# A nanobody against a DUF222 domain

A tryptophan sits on a helical face of this target, a DUF222 domain-containing protein from Actinomycetes, with an arginine, a phenylalanine and several glutamates nearby. The binder is a nanobody that meets this face mainly through its CDR2 and CDR3 loops. Every structure and outcome here is a computed prediction, and none comes from an assay.

Target: MDEIDGAAFFGAVLRAVACTRNHNEDRAEYAAGVLAPAARIREFETELGGRTPTRSEAEQVLSWLDTILRTKRTPDEEREHHTGYIARVSGLSLVRADVAA

Starting nanobody: QVQLQESGGGLVQAGGSLRLSCTVSGRTSGIKLMGWFRQAAGKGREFVAAMDWGYGVTYHTDSVKGRFTISKDSAKNTMYLQMNSLKPEDTAVYYCAHSERLLPYDNPERYVNWGQGTQVTVSS

Structure prediction before any mutation:
């Protein structure tokens, strides 16, 4: 069965947001860089209503994560570590996404 | 309750550029995605580009990558589609639309309210 383990996938996405926090951040930076993205990740999961994401849906979430980590200015090596790990263990490809100006 | 109005379409020669605008008004608090779709004569609506309205994360279909850029001006509640290096196959009616869902970004059935469309015609 080629289904993605949805709980493991979203857990890994949430960990990536938390683990890339700036440890010198203030409360506002923490809310913007960790809490708000975590809430959006839970919104993605909630839209699925308990079903496993399709490959395409998971690729969308992973590409969203990659873009968010770029916006947080996460160093490239650290960002690629997280997104590459998730892509590899889930059998995914990154869909290109960017931040609008 | 959400009102969308496109503008900026027209006739342009291949290689040219156009910028489409989509002005958003009404009750916008439920908007998760804003998107651009296009429909060529005799075909279904095709995804072009979308934006996560809260985070500004953007997505583009492969055929417009590098040529089209989606953006917004939050002060004016306006989304844009900058279209460069236009080709005859880009000829279509372009629609803006919004979705109250995040997934998937490219399924027109997830988009609940649509503008009336603006014609883009690219000649050889």
């Amino acid at each position: 069965m080629d289904e993605i383990d949805g709980a493991a996938f979203f857990g890994a996405v949430l960990r990536a947001v938390a683990c890339t926090r700036n440890h010198n951040e203030d409360r506002a930076e923490y809310a913007a860089g960790v809490l708000a993205p975590a809430a959006r990740i839970r919104e993605f999961e909630t839209e699925l209503g308990g079903r496993t994401p399709t490959r395409s849906e998971a690729e969308q979430v992973l590409s969203w994560l990659d873009t968010i980590l770029r916006t947080k200015r996460t160093p490239d090596e650290e960002r690629e570590h997280h997104t590459g790990y998730i892509a590899r263990v889930s059998g995914l490809s990154l869909v290109r996404a960017d931040v609008a100006a | 309750q959400v009102q969308l109005q496109e503008s900026g379409g027209g006739l342009v020669q291949a290689g040219g550029s156009l910028r489409l605008s989509c002005t958003v008004s009404g009750r916008t608090s439920g908007i998760k995605l804003m998107g651009w779709f296009r429909q060529a004569a005799g075909k279904g609506r095709e995804f072009v580009a979308a934006m996560d309205w809260g985070y500004g994360v953007t997505y583009h279909t492969d055929s417009v990558k590098g040529r089209f850029t989606i953006s917004k001006d939050s002060a004016k509640n306006t989304m844009y589609l900058q279209m460069n290096s236009l080709k005859p196959e880009d000829t279509a009616v372009y629609y803006c639309a919004h979705s109250e869902r995040l997934l998937p970004y490219d399924n027109p059935e997830r988009y609940v309210n649509w503008g009336q469309g603006t014609q883009v015609t690219v000649s050889s």

Numbering runs sequentially along each chain, not by an antibody scheme. Edited positions belong to the binder, and the residues they touch belong to the target. Each mutant is made from the working design, the best so far, and its edits are kept only if it is predicted to bind better.

## CDR3 and the helical face

Binder L102 lies against target R40, E43, F44 and E47, while T58 grazes D98 and V99. How do L to R at position 102 and T to I at position 58 look for binding?

Very poor: predicted binding deteriorates sharply, with no reliable pose. Arginine probably sits badly beside the target's F44 and positive R40, though the edit at 58 may contribute.

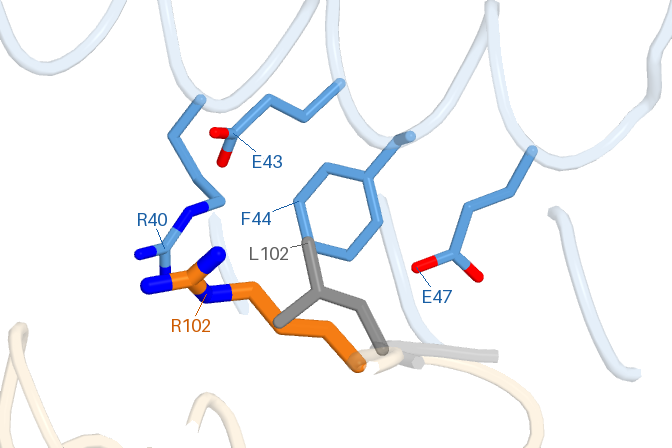
L to R at 102, overlaid on the earlier pose near target R40, E43, F44 and E47, with the old side chain gray, the new orange and the target's residues blue. Here and below, any dashes link polar atoms that lie close in one sampled model; a bond that most other predictions lack is treated as absent in the text.

Binder K32 forms a salt bridge with target E43, T58 grazes D98 and V99, Y59 touches Q60, and L103 nestles against F44, L48 and Q60. Is a mutant with K to N at 32, T to M at 58, Y to T at 59 and L to F at 103 predicted to be the better binder?

No, it is predicted worse. N32 trades the salt bridge for a hydrogen bond to R40, M58 and T59 make only glancing contact, and F103 reaches V61 and W64. The pose shifts and binder L102 leaves F44, perhaps displaced by its bulkier neighbour.

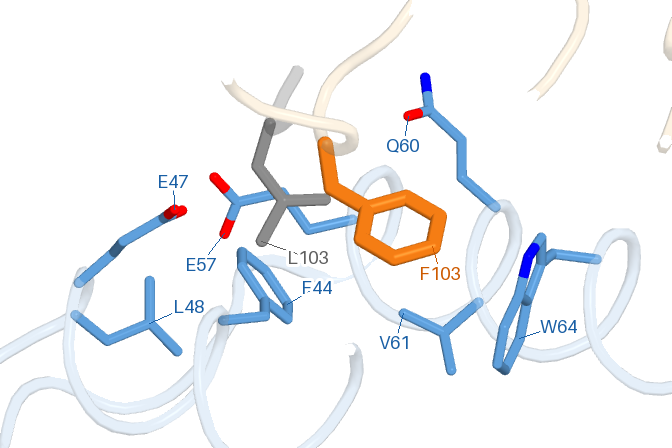
L to F at 103, with target F44, L48, Q60, V61 and W64.

Binder G30 has no steady partner, V57 rests on target W64 and T67, and L102 and L103 share F44. Would G to S at 30, V to T at 57, L to G at 102 and L to F at 103 let a mutant outcompete the working design?

No, it would plausibly lose by far, and no dependable pose emerges. Glycine at 102 removes a central nonpolar side chain, a likely cost among several.

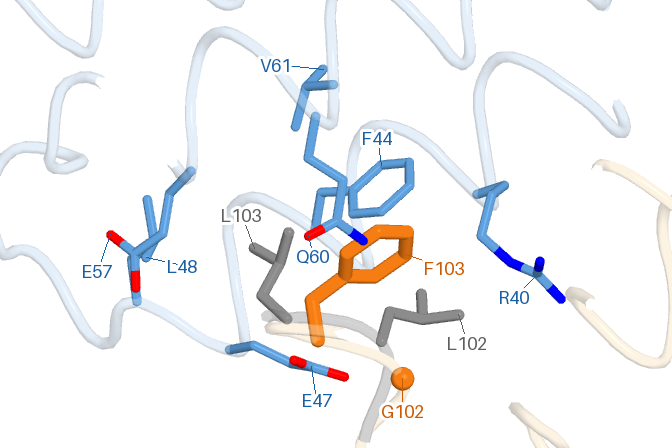
L to G at 102 and L to F at 103, overlaid on the earlier pose near target R40, F44 and L48.

## Around the target's Q60

Binder T58 brushes the target's tail at D98 and V99, and Y105 lies against Q60, hydrogen-bonding to it through the backbone. How would you characterise the impact of T to P at 58 and Y to L at 105 on the bound state?

The modelled bound state is destabilised. L105 keeps the Q60 contacts, but P58 has no steady partner and binder D52 loses its hydrogen bond to W64. Proline may distort CDR2.

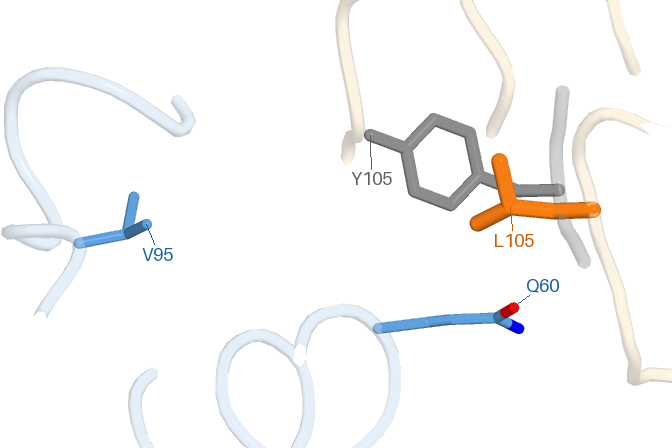
Y to L at 105, with target Q60 and V95.

Binder T58 grazes the tail, Y59 touches target Q60, P104 only brushes it, and L102 covers R40, E43, F44 and E47. Would T to S at 58, Y to W at 59, L to I at 102 and P to G at 104 be a step backward?

No, they are a predicted step forward, and this mutant becomes the working design. S58 hydrogen-bonds to the backbone of D98, while W59 spans Q60, W64 and A97 and bonds to S63. I102 stays on R40 and F44. G104 gains a backbone bond to Q60 as Y105 loses its own, and binder R110 pairs with E57. A broader grip that includes the tail probably helps, but no single edit can claim the credit.

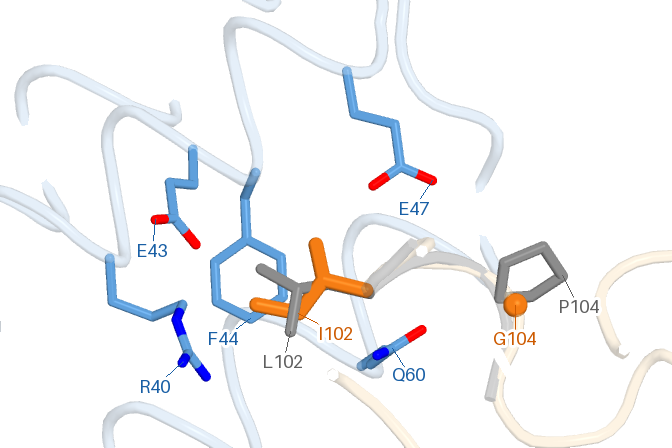
L to I at 102 and P to G at 104, with target R40, F44, E47 and Q60.

Binder S58 bonds to target D98, R101 leans on E47, I102 on R40 and F44, and Y105 on Q60. Following S to D at 58, R to S at 101, I to V at 102 and Y to H at 105, how does the mutant compare with the working design?

It is predicted to bind worse. V102 holds its place and H105 bonds to Q60, but S101 nearly leaves E47 and D58 lets go of the tail, possibly repelled by the acidic D98.

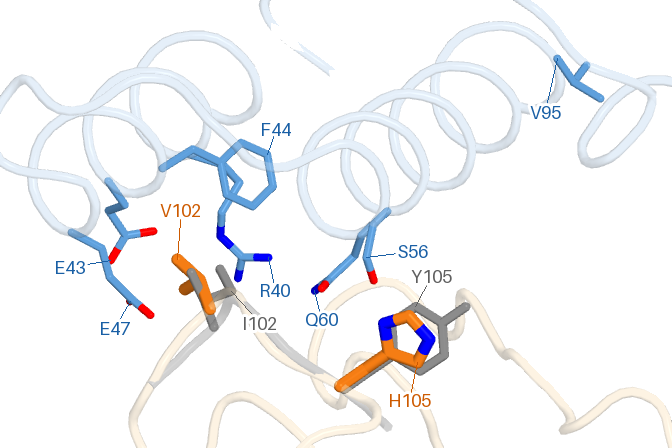
I to V at 102 and Y to H at 105, with target R40, F44, E47 and Q60.

## The patch at F44 and L48

Binder L103 sits among target F44, E47, L48 and E57, and the backbone of G104 bonds to Q60. How do L to K at 103 and G to P at 104 look for binding?

Very poor, with far weaker predicted binding and no trustworthy pose. The starting design accommodates proline at 104, so a charged lysine against F44 and L48 is the likelier problem.

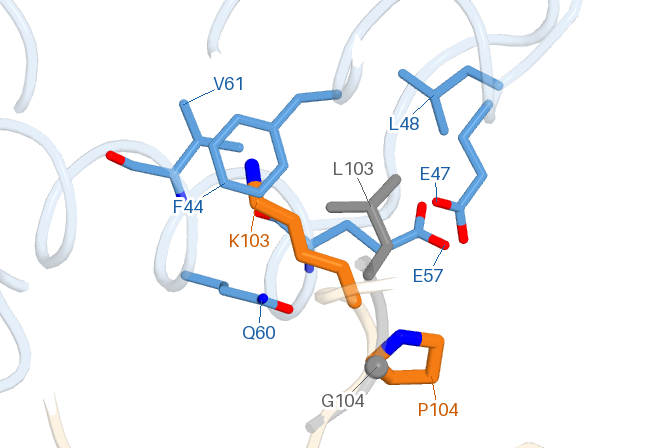
L to K at 103 and G to P at 104, overlaid on the earlier pose near target F44, L48 and Q60.

Binder L103 covers target F44 and L48, and Y105 rests on Q60. Is a mutant with L to M at 103 and Y to H at 105 predicted to be the better binder?

No, it is predicted worse. M103 extends to Q60 and V61, and H105 bonds to Q60. Binder W59 loses its bond to S63 and R110 its salt bridge to E57, which may outweigh those gains.

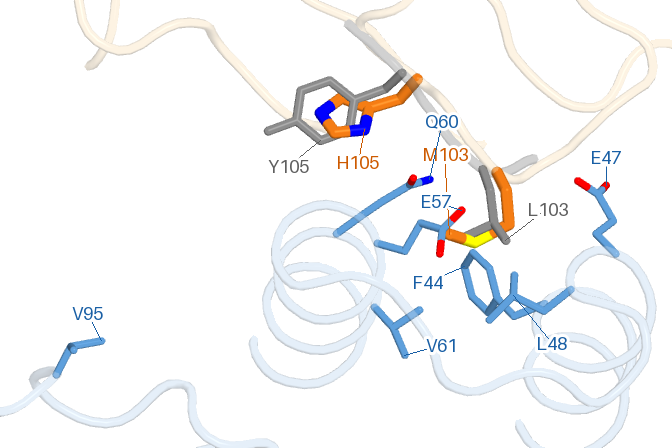
L to M at 103 and Y to H at 105, with target F44, L48, Q60 and V61.

Binder Y55 lies against target R40, W64 and I68, S58 holds D98, R101 touches E47, and L103 covers F44 and L48. Would Y to K at 55, S to G at 58, R to L at 101 and L to R at 103 let a mutant outcompete the working design?

No, it would plausibly lose heavily, with no settled pose. Positive charges replace largely nonpolar side chains at 55 and 103, and either could be responsible.

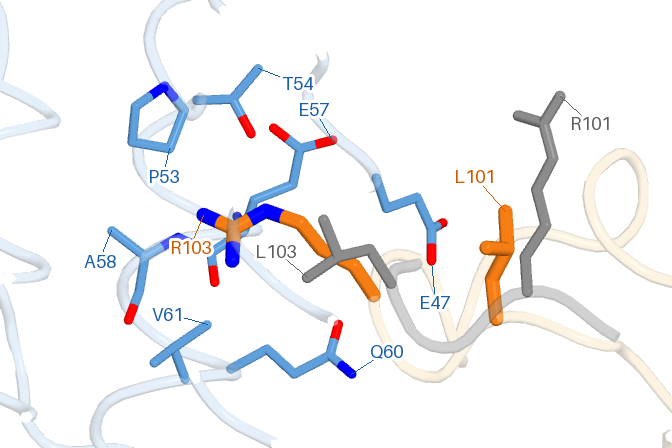
R to L at 101 and L to R at 103, overlaid on the earlier pose near target E47, E57 and V61.

Binder S58 bonds to target D98, R101 meets E47, and I102 and L103 flank F44. What do S to T at 58, R to G at 101, I to F at 102 and L to F at 103 do to the bound state?

It is predicted to be destabilised. T58 keeps the tail bonds and both rings touch F44, but G101 scarcely reaches E47, binder W59 leaves W64, and R110 loses E57. The extra bulk may unsettle CDR3.

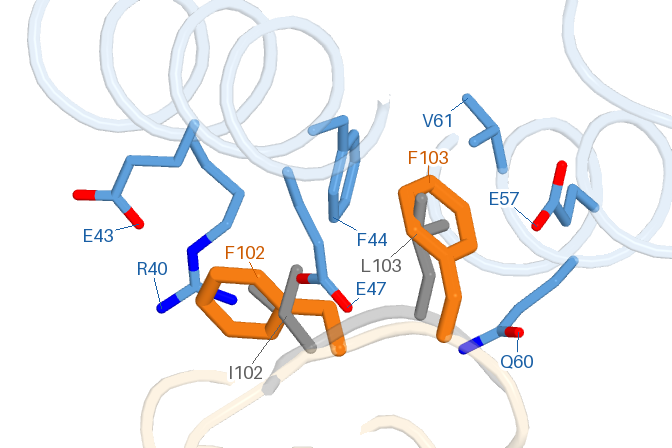
I to F at 102 and L to F at 103, with target R40, F44, E47 and V61.

## R40, W64 and the tail

Binder D52 forms a salt bridge with target R40 and a hydrogen bond with W64, and G56 pairs backbone to backbone with A100. Would D to E at 52 and G to A at 56 be a step backward?

No, binding is predicted to improve, and both edits join the working design. E52 and A56 keep those same partners. Binder S58 now touches A100, framework H60 bonds to D98 and framework K65 to the backbone of R96, while K32 no longer sits close to the like-charged R40. Binder Y55 loses its bond to A36 and W59 leaves W64. The longer acid or the stiffer alanine may seat CDR2 better along the tail.

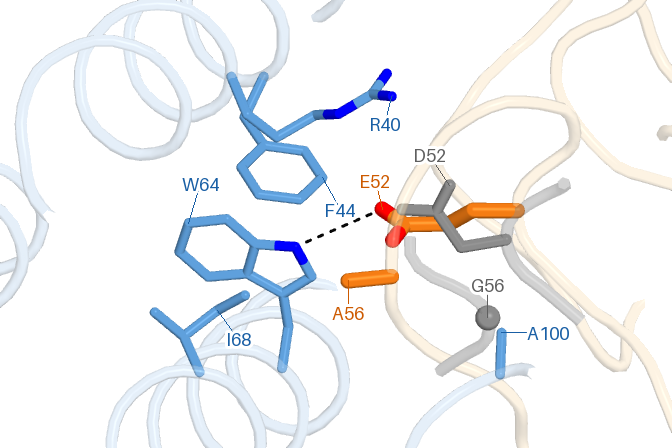
D to E at 52 and G to A at 56, with target R40, W64 and A100.

Binder G104 bonds to target Q60 through its backbone, and Y105 rests on the same residue. Following G to N at 104 and Y to S at 105, how does the mutant compare with the working design?

It is predicted to bind far worse, without a reliable pose. Asparagine may alter the turn while serine covers little of Q60, but the cause is uncertain.

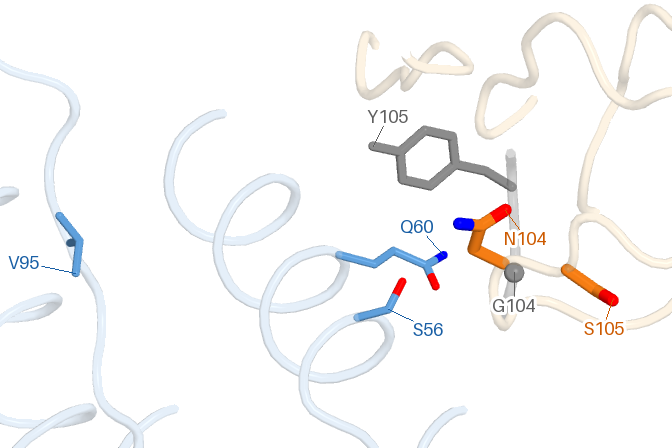
G to N at 104 and Y to S at 105, with target S56, Q60 and V95.

Binder A56 and S58 hold the target's tail, W59 contacts Q60, S63 and A97, and R101 touches E47. How do A to G at 56, S to T at 58, W to Y at 59 and R to L at 101 look for binding?

Very poor: predicted binding falls steeply and no convincing pose remains. The first three edits restore starting residues, so leucine at 101 is a suspect, perhaps compounded by a looser hold on the tail.

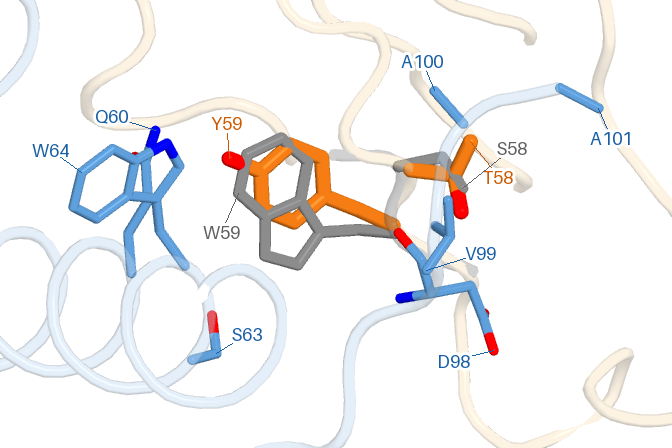
S to T at 58 and W to Y at 59, overlaid on the earlier pose near target Q60, S63, W64 and D98.

Binder A56 pairs with target A100, S58 contacts D98 and A100, I102 covers R40, E43 and F44, and Y105 meets Q60. Is a mutant with A to G at 56, S to T at 58, I to L at 102 and Y to F at 105 predicted to be the better binder?

No, it is predicted worse. L102 and F105 keep their contacts and T58 still bonds to D98, but G56 and T58 miss A100, and binder K65 releases R96. A looser tail is the likely cost.

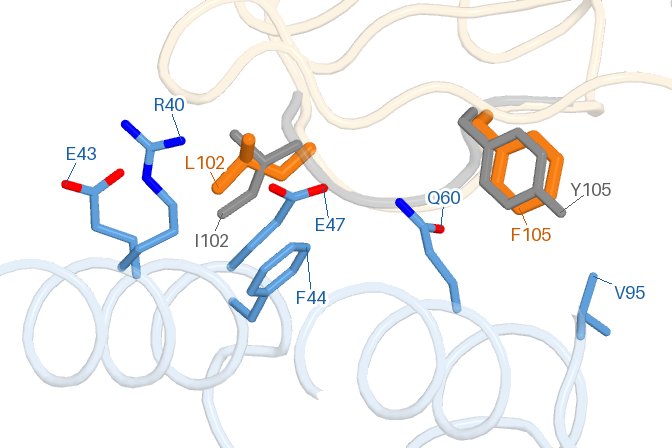
I to L at 102 and Y to F at 105, with target R40, E43, F44 and Q60.

## Charged and nonpolar contacts across the site

Binder K32 pairs with target E43, S58 holds D98, I102 covers R40, E43 and F44, and G104 bonds to Q60. Would K to G at 32, S to N at 58, I to T at 102 and G to S at 104 let a mutant outcompete the working design?

No, it would plausibly lose by a wide margin, with no dependable pose. Removing a salt bridge and setting a hydroxyl beside F44 could both hurt.

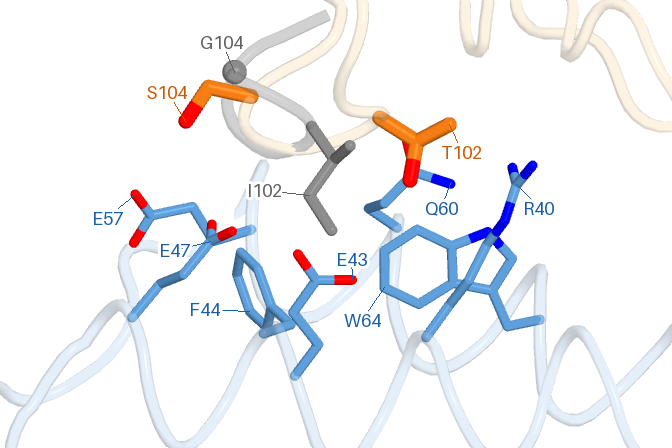
I to T at 102 and G to S at 104, with target R40, E43, F44 and Q60.

Binder E52 bridges target R40 and W64, and Y105 lies on Q60. How would you characterise the impact of E to L at 52 and Y to L at 105 on the bound state?

It is strongly destabilised in the prediction, and the pose becomes uncertain. Leucine at 105 kept its Q60 contacts earlier, so suspicion falls on 52, where leucine can make neither the salt bridge nor the hydrogen bond.

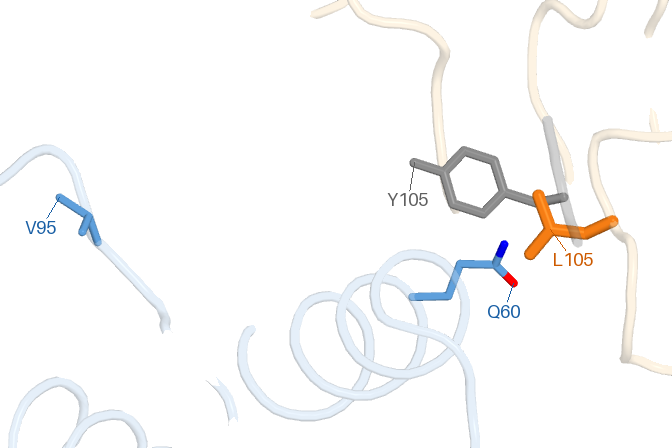
Y to L at 105, with target Q60 and V95.

Binder K32 pairs with target E43, Y55 spans A36, R40, W64 and I68, S58 holds the tail, and Y105 meets Q60. Would K to N at 32, Y to I at 55, S to V at 58 and Y to Q at 105 be a step backward?

Yes, predicted binding worsens greatly. Q105 stays on Q60, but N32 has no steady partner, I55 only skims W64, and V58 just brushes V99. Binder E52, W59 and H60 also lose hydrogen bonds, suggesting that the whole CDR2 side loosens.

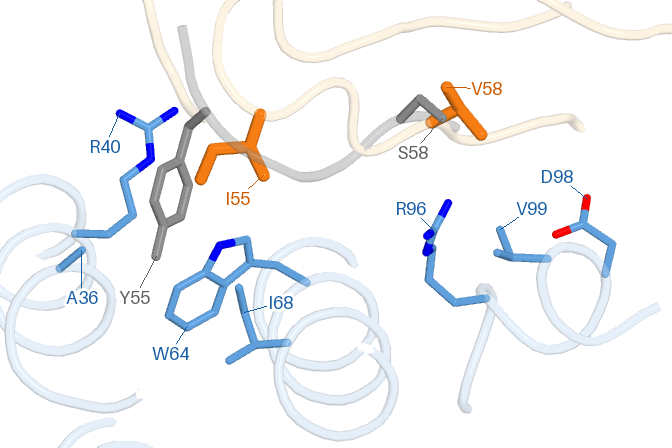
Y to I at 55 and S to V at 58, with target R40, W64, I68 and D98.

Binder Y55 lies between target R40 and W64, S58 holds D98, L103 covers F44 and L48, and G104 bonds to Q60. Following Y to W at 55, S to T at 58, L to H at 103 and G to K at 104, how does the mutant compare with the working design?

It is predicted to bind far worse, with no trustworthy pose. Threonine at 58 allows a pose in other mutants, so crowding at 55 or 104, or polarity at 103, seems more likely.

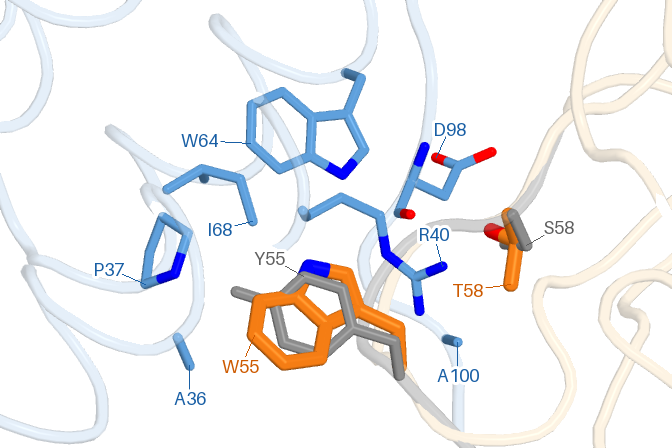
Y to W at 55 and S to T at 58, overlaid on the earlier pose near target R40, W64, I68 and D98.

Binder V57 rests on target W64, T67 and I68, and R101 lies along E47. How do V to G at 57 and R to D at 101 look for binding?

Very poor: predicted binding drops sharply, leaving no reliable pose. Glycine probably uncovers a nonpolar patch, and aspartate may repel E47.

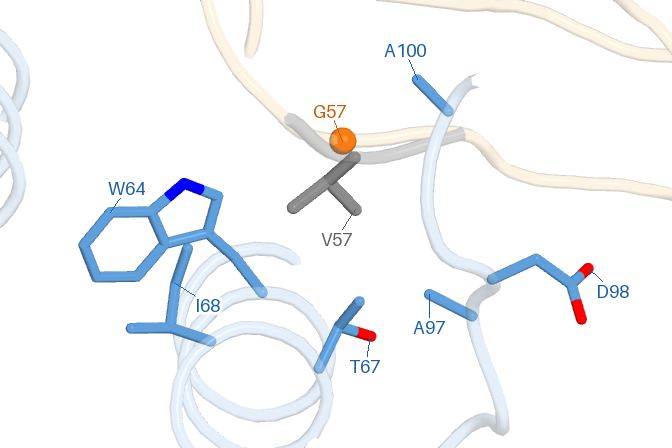
V to G at 57, overlaid on the earlier pose near target W64, T67 and I68.

## What this target wants

The best design carries E52, A56, S58, W59, I102 and G104. It is predicted to bind far better than the start, with a confidently modelled interface.

Final nanobody: QVQLQESGGGLVQAGGSLRLSCTVSGRTSGIKLMGWFRQAAGKGREFVAAMEWGYAVSWHTDSVKGRFTISKDSAKNTMYLQMNSLKPEDTAVYYCAHSERILGYDNPERYVNWGQGTQVTVSS

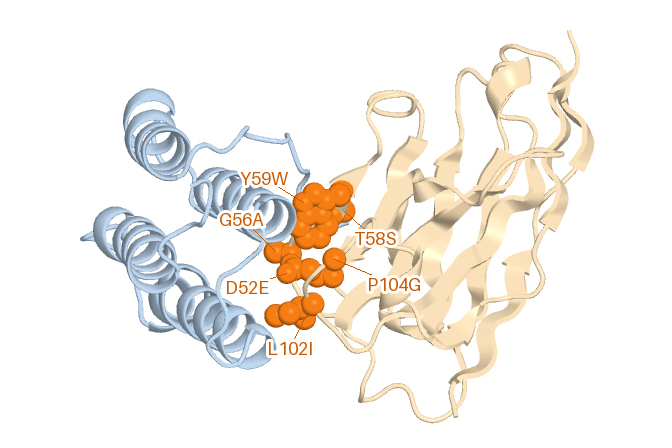
The final complex, with the target pale blue, the binder pale orange and the side chains that differ from the start as orange spheres.

The predictions favor an acid at binder position 52, bridging target R40 and W64, with Y55 and V57 covering W64 and I68. They favor small A56 and S58 laid along the target's tail, supported by framework H60 and K65, and a broad tryptophan at 59. In CDR3 they favor aliphatic I102 and L103 around target F44, followed by G104 and Y105 at Q60. Binder K32, R101 and R110 complement the target's E43, E47 and E57.

The predictions disfavor charged or polar side chains at binder positions 102 and 103, and added bulk there brings no gain despite extra contacts. They also disfavor removing the acid at 52, replacing Y55, shrinking V57, or placing an acid at 58 or 101. Because every mutant combines edits, each single-position preference remains an inference.